Tuning a Minibinder for a UPF0102 Protein

The target is the UPF0102 protein F2833_01725 from Actinomycetota, or possibly one domain of it: MQRKNKQQLGAFGEELVAEYLINESAEIIERNWRIREGEIDIVALQPTGTFAFVEVKTRSSLSFGHPFEAINRVKAQRMQRLALGWLATHGCLGCEYQIDVAAVLVAIDGSHTIEYRANLL

The starting design is a helical minibinder of 68 residues: MPFGPDHPLVRRFRRLVRRLPPAEQARVDEAAPGILDNPELWERLLIALEVALRVFEERAERAERRRR

A model of the two together, with the target as the first chain:
Amino acid sequence: MQRKNKQQLGAFGEELVAEYLINESAEIIERNWRIREGEIDIVALQPTGTFAFVEVKTRSSLSFGHPFEAINRVKAQRMQRLALGWLATHGCLGCEYQIDVAAVLVAIDGSHTIEYRANLL
Amino acid sequence: MPFGPDHPLVRRFRRLVRRLPPAEQARVDEAAPGILDNPELWERLLIALEVALRVFEERAERAERRRR
């Protein structure tokens, strides 16, 4: 029953980012929203009324590179497409939104760090 | 042709808007003057509508498969 593979690491990292966002007074609206075109990891509503569409990247070691690999413009534009679709299908077309990325590094002892970059576009 | 109510993209946009939930149609109608004057906003809204229609298509396909 214990998850000890990369799927478990990704789910753990996502949970940590959700807790981070809640501690920043955001509301978690949805997780793992999927269509054939792609996926949004977390949709959060900030206390300001802005929707944050968050991509979560989790690493267990710096040997795989830095905790936050470069998010290129193509990836950010794909996230924007999905975010606009989510807003439209949830009655929020025209609402304020931003595209965010969270990089999570989980250490061997179970401690973690989060680097959060807001408003990539 | 300059941006305006007769522009082909504006007409396509309007046809797509009619497929949104009524509350979202009302928001778009309220913002319509800004939309007509801002080509970047049009592009974003057309993308949003295109993806939303894909979402509805995928939901319909899943529902059809479950009935079989």
């Amino acid at each position: 029953m214990q998850r000890k593979n990369k799927q478990q690491l990704g789910a753990f990292g996502e949970e940590l980012v959700a807790e981070y966002l809640i501690n920043e007074s955001a509301e978690i609206i949805e997780r793992n929203w999927r269509i054939r075109e792609g996926e949004i990891d977390i949709v959060a509503l900030q206390p300001t009324g802005t929707f944050a569409f968050v991509e979560v990247k989790t690493r267990s070691s710096l040997s795989f590179g830095h905790p936050f690999e470069a998010i290129n413009r193509v990836k950010a534009q794909r996230m924007q497409r999905l975010a606009l679709g989510w807003l439209a299908t949830h009655g929020c077309l025209g609402c304020e939104y931003q595209i965010d990325v969270a990089a999570v590094l989980v250490a061997i002892d179970g401690s973690h760090t989060i680097e959060y970059r807001a408003n990539l576009l | 042709m300059p941006f305006g109510p007769d522009h082909p993209l504006v007409r396509r946009f309007r046809r797509l808007v009619r497929r949104l939930p009524p509350a979202e149609q009302a928001r778009v109608d309220e913002a319509a003057p800004g939309i007509l004057d801002n080509p970047e906003l049009w592009e974003r809204l057309l993308i949003a509508l295109e993806v939303a229609l894909r979402v509805f298509e995928e939901r319909a396909e899943r529902a059809e498969r479950r009935r079989r």

The target site combines strand residues Trp33 and Ile35, loop residues Arg36 and Glu37, a helical surface of Gln80, Arg81, Leu84, Gly85, Ala88 and Thr89, and the loop from Gly91 to Leu93. All structures and outcomes here are computed, and none has been tested in the laboratory.

Each step mutates the template, the best design so far, and is compared with it. Mutated residues always belong to the binder. The starting design cannot be placed reliably on the target, so its residues have no assignable contacts.

Step 1. The third helix receives methionine in place of Ala48 and phenylalanine in place of Val51. The predicted effect is negative, and the template stays. Larger hydrophobic side chains can bury more surface, but only where there is room, and no dependable binding position emerges.

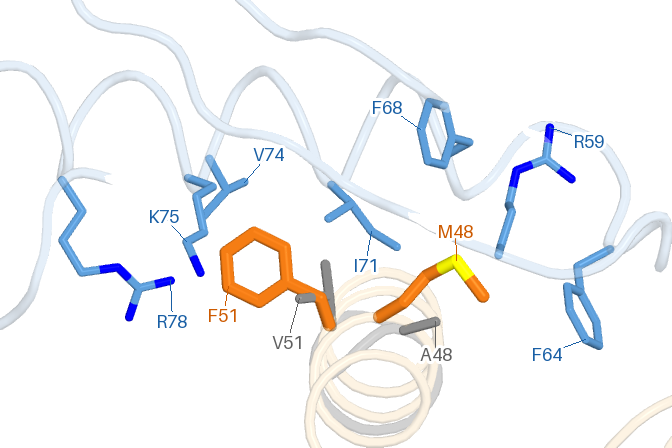
Met48 and Phe51 with target Phe64, Phe68 and Ile71, the template overlaid; old side chains are gray, new ones orange and target residues blue. Throughout, dashed lines are the polar contacts of just the one model drawn; the description keeps to bonds found in a majority of the models.

Step 2. Methionine goes in place of Arg27 in the second helix, and glutamine in place of Glu61 in the third. The variant is predicted to bind worse. It loses two charges, but its placement remains uncertain and offers no explanation.

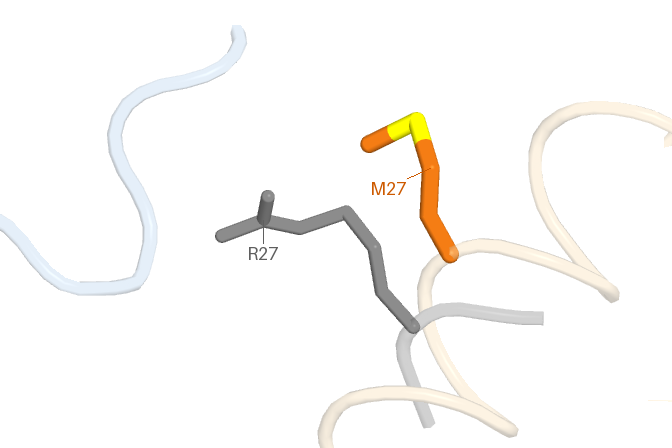
Met27 overlaid with Arg27, with no target residue near enough to draw.

Step 3. This variant has arginine in place of Glu24, in the second helix, and alanine in place of Arg65, near the chain's end. The pair is predicted to be tolerated, without gain, and is not kept. Neither new residue holds a consistent target contact, which may be why the changes matter little.

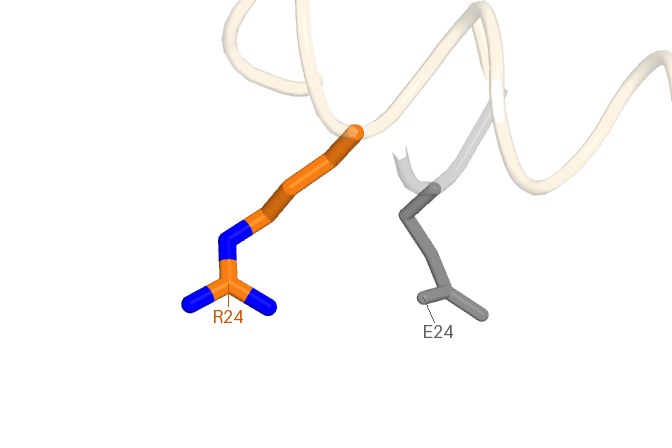
Arg24 overlaid with Glu24, with no target residue in drawing range.

Step 4. The mutations are tryptophan in place of Glu24 and, in the third helix, isoleucine in place of Arg44 and glutamine in place of Ile47. Together they are predicted to be damaging. Redistributing hydrophobic groups this way leaves the binding position unresolved.

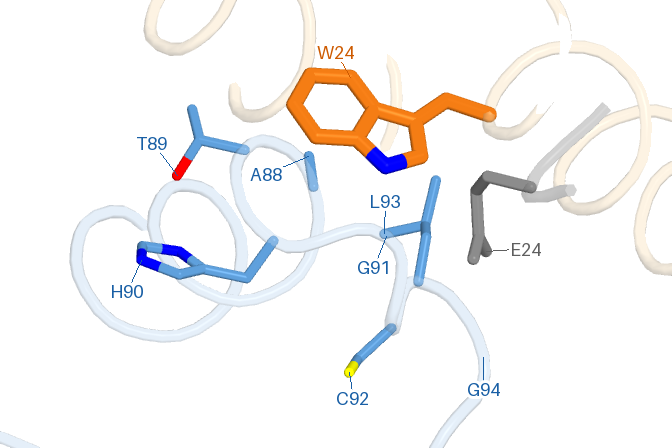
Trp24 with the target stretch from Ala88 to Gly94.

Step 5. Alanine is put in place of both the loop residue Leu20 and Glu24, with glutamate in place of Ala48. Predicted binding worsens, and no reliable interface appears. Shortening Leu20 might loosen the binder's own packing, though its effect is not isolated.

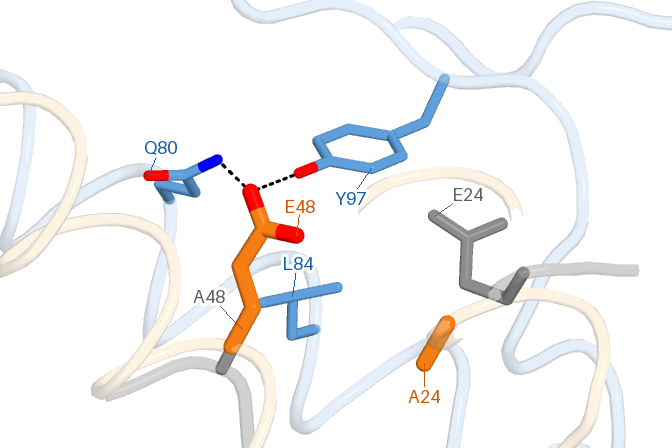
Glu48 and Ala24, overlaid with the template, with target Gln80, Leu84 and Tyr97.

Step 6. Tyrosines go in place of Arg27 and of Glu58, late in the third helix, with aspartate in place of Glu61. The predicted effect is negative. There are no trustworthy contacts to interpret, although aspartate's weaker preference for helices could contribute.

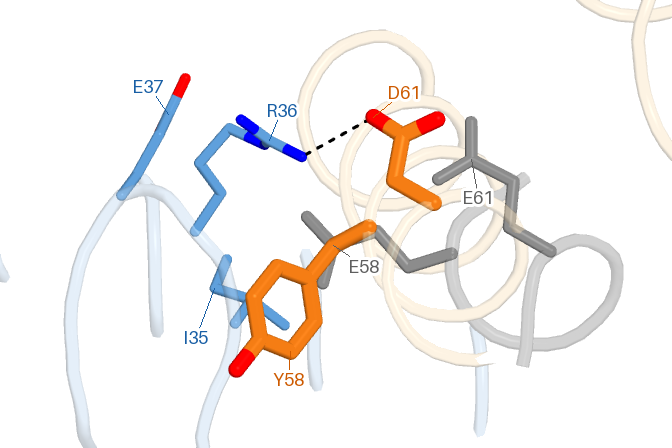
Tyr58 and Asp61 with target Ile35, Arg36 and Glu37.

Step 7. Two neighbors in the third helix change, with tyrosine in place of Val51 and serine in place of Ala52. This design is predicted to bind worse and has no settled position. Both mutations add hydroxyl groups, which could be costly if buried without partners.

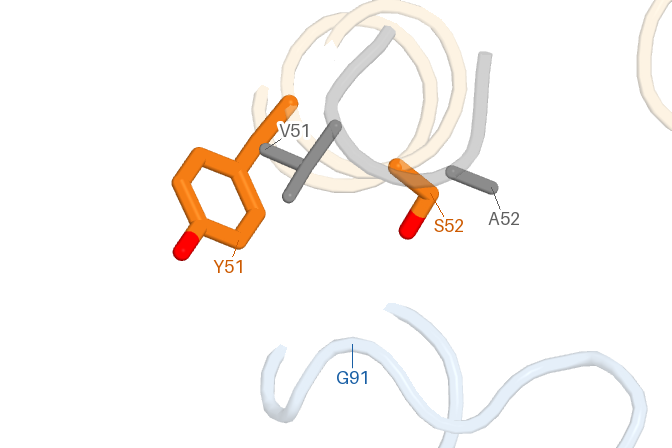
Tyr51 and Ser52, overlaid with the template, with target Gly91.

Step 8. The third helix takes histidine in place of Glu50, phenylalanine in place of Ala52 and lysine in place of Arg65. The combination is predicted to be damaging. The modelled complex is too uncertain to show why.

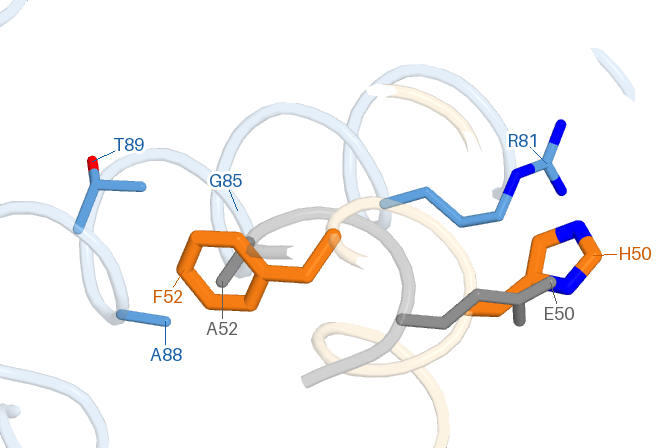
His50 and Phe52 with target Arg81, Gly85, Ala88 and Thr89.

Step 9. Valine stands in place of Leu20, glutamine in place of Ala48 and glutamate in place of Val51. Binding is predicted to suffer, and placement stays doubtful. Making positions 48 and 51 polar may erase a useful hydrophobic patch, although enlarging it in step 1 does not help either.

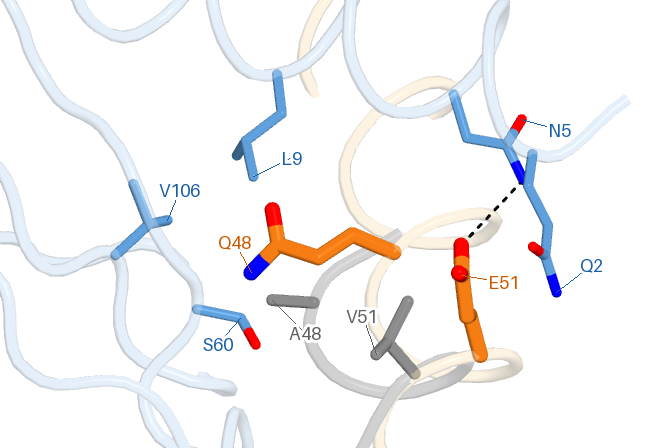
Gln48 and Glu51, overlaid with the template, with target Gln2, Asn5, Leu9, Ser60 and Val106.

Step 10. Glutamine goes in place of Arg44 and aspartate in place of Ile47. The predicted effect is negative, again without a defined interface. As in step 4, Ile47 becomes polar, suggesting that its hydrophobicity matters, but both steps also change Arg44.

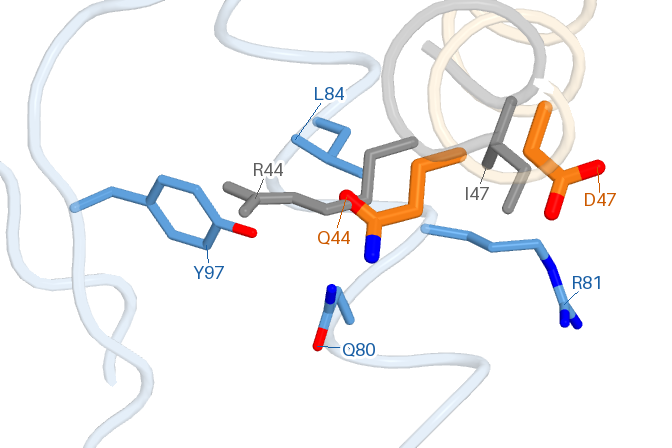
Gln44 and Asp47 with target Gln80, Arg81, Leu84 and Tyr97.

Step 11. The variant carries proline in place of Ala48, aspartate in place of Glu50 and arginine in place of Val51. It is predicted to bind worse. Contacts cannot be assigned, but proline lacks a backbone amide hydrogen and may distort the third helix.

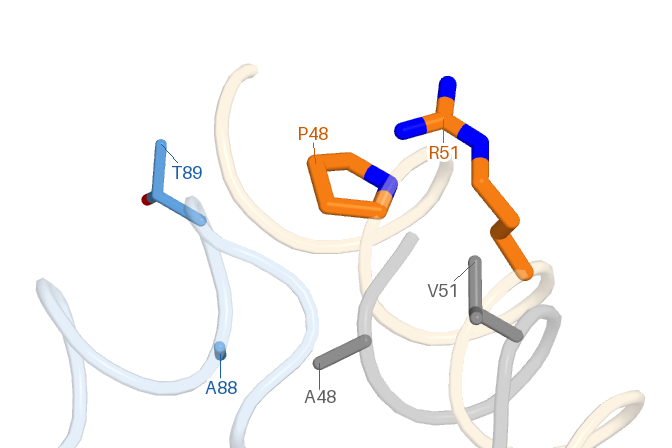
Pro48 and Arg51, overlaid with the template, with target Ala88 and Thr89.

Step 12. The second helix, with no defined partners so far, receives isoleucine in place of Glu24, asparagine in place of Arg27 and alanine in place of Val28. The design is predicted to bind far better and becomes the template. It now has a definite position: Ile24 rests against target Thr89, while Ala28 only grazes target Leu93. Asn27 hydrogen bonds to the backbone of target Gly91, Cys92 and Leu93 and nestles against Gly91 and Leu93. Its short amide, both donor and acceptor, plausibly suits this loop better than a long arginine, but the gain belongs to the three mutations together.

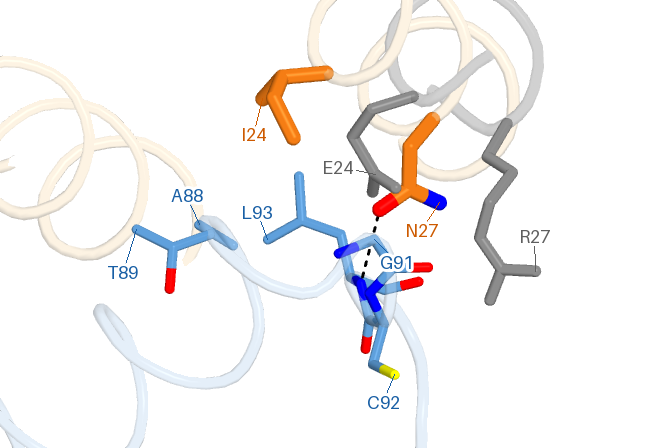
Asn27 and Ile24, overlaid with the earlier design, with target Ala88, Thr89, Gly91, Cys92 and Leu93.

Step 13. Isoleucine goes in place of Ala48, which touches target Leu84, and asparagine in place of Val55, which lies against target Trp33, Ile35 and Thr89. The pair is predicted to be severely damaging and is dropped. The binder loses its defined position. Isoleucine may crowd the target helix, while asparagine brings a polar amide to a largely hydrophobic patch; either could be responsible.

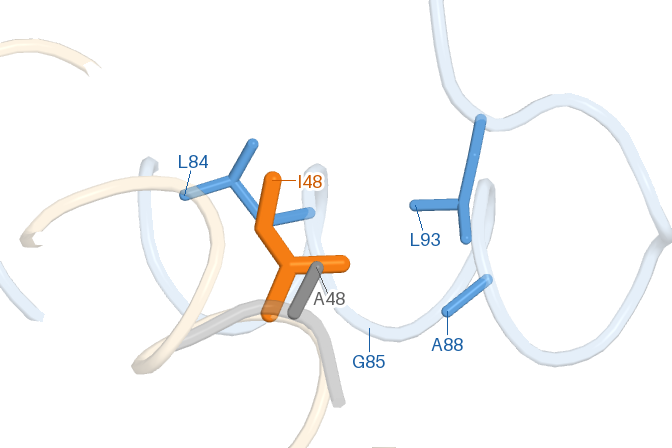
Ile48 laid onto the template's position, with target Leu84, Gly85, Ala88 and Leu93.

Step 14. Glutamate is put in place of Pro33, a second-helix residue with no lasting target contact, and lysine in place of Arg44, which leans on target Leu84. The change is predicted to be advantageous, and both mutations join the template. Lys44 still meets Leu84, probably through its hydrocarbon stem, and Glu33 gains no regular partner. Contacts therefore do not explain the gain, though removing proline may steady the helix.

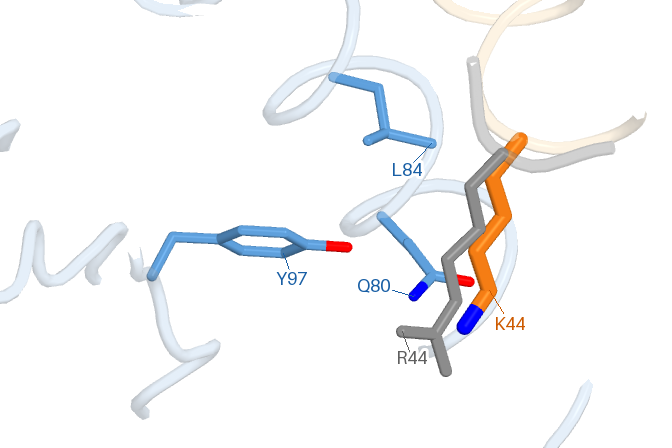
Lys44 in place of Arg44, with target Gln80, Leu84 and Tyr97.

Step 15. Tyrosine goes in place of Asn27 and arginine in place of Phe56. In this template, Asn27 touches target Gly91 and Leu93 and hydrogen bonds to the backbone of Cys92 and Leu93, while Phe56, in the third helix, lies against target Thr89. The predicted effect is strongly negative, and the template stays. No reliable placement remains. Tyrosine probably cannot reproduce the amide's hydrogen bonds, and arginine is a flexible, charged substitute for an aromatic ring.

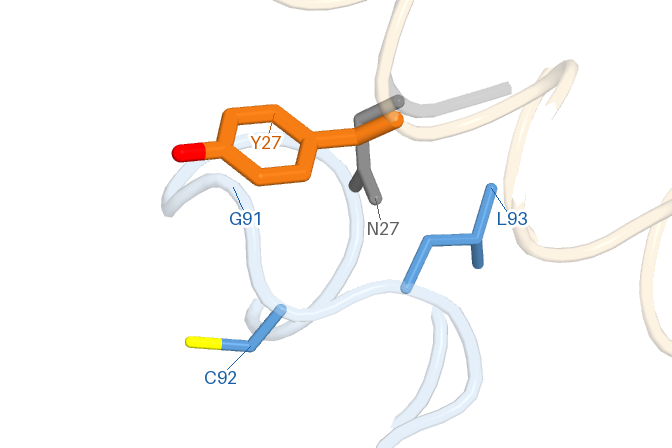
Tyr27 in place of Asn27, with target Gly91, Cys92 and Leu93.

Step 16. Tyrosine again stands in place of the loop-binding Asn27, now with tyrosine in place of Leu45, which reaches target Leu93 from the third helix. The variant is predicted to bind far worse and is discarded. Its interface is no longer defined. Two large losses sharing Tyr27 point toward the value of asparagine, although each includes another interface mutation.

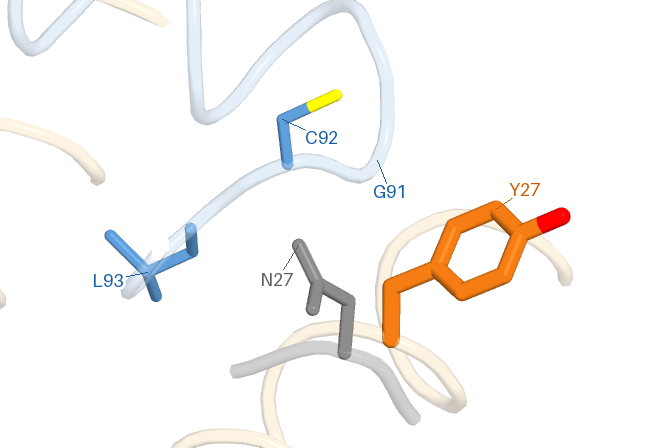
Tyr27 in this variant, with target Gly91, Cys92 and Leu93.

Step 17. The third helix takes arginine in place of Glu40 and valine in place of Leu53; neither old residue consistently touches the target. The predicted effect is positive, and the variant becomes the template. The new residues also lack steady target partners. Altered charge or internal packing might help, but the contacts give no answer.

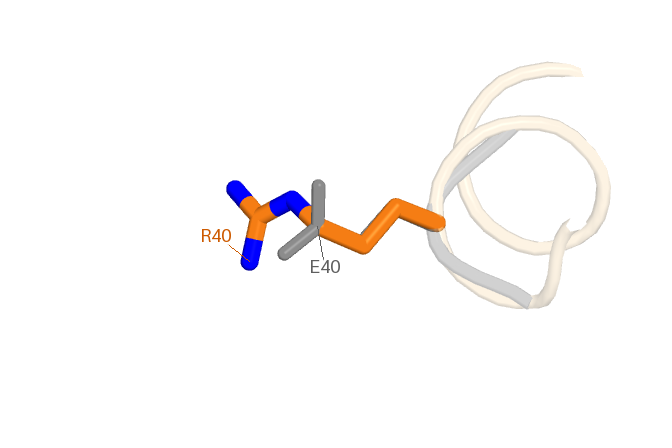
Arg40 in place of Glu40, with no target residue near enough to draw.

Step 18. Isoleucine goes in place of Ala31, which meets target Leu93 from the second helix, and tyrosine in place of Glu58, which lies along target Arg36 and forms a salt bridge with it. These mutations are predicted to be highly damaging and are not kept. The binding position becomes uncertain. Tyrosine cannot preserve the charge pair, and isoleucine may be too bulky beside Leu93.

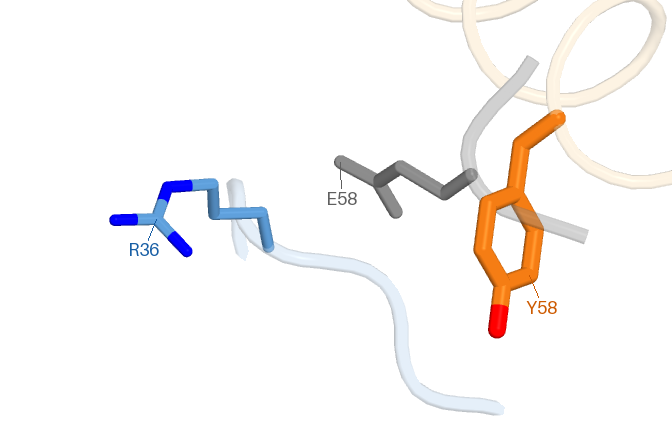
Tyr58 in place of Glu58, with target Arg36.

The best design overall comes from step 17 and is predicted to bind far better than the start, with a confidently modelled interface. It carries Ile24, Asn27, Ala28, Glu33, Arg40, Lys44 and Val53: MPFGPDHPLVRRFRRLVRRLPPAIQANADEAAEGILDNPRLWEKLLIALEVAVRVFEERAERAERRRR

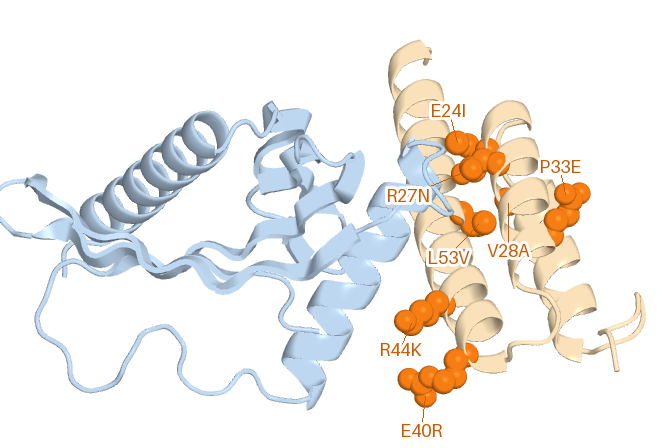
The final complex, with the target pale blue, the binder pale orange and side chains that differ from the start as orange spheres.

For this target, the predictions favor a short amide at binder position 27, where asparagine hydrogen bonds to the target backbone from Gly91 to Leu93. Beside it, the nonpolar binder residues Ala31 and Leu45 flank target Leu93.

Along the third helix, the favored face is mostly hydrophobic, with compact side chains at its center. Binder Lys44, Ile47 and Ala48 meet target Leu84, with Ile47 also reaching target Arg81. Binder Val51 and Ala52 fit against target Gly85 and Ala88, Val55 covers target Trp33 and Ile35, and Phe56 rests on target Thr89. Complementary charges finish the interface, pairing binder Arg54 with target Glu37 and binder Glu58 with target Arg36.

The predictions disfavor designs with tyrosine at 27 or 45, larger residues at 31, 48, 51 or 52, polar residues at 47, 55 or 56, or loss of the acid at 58. Because every step combines mutations, each of these single-position preferences remains an inference.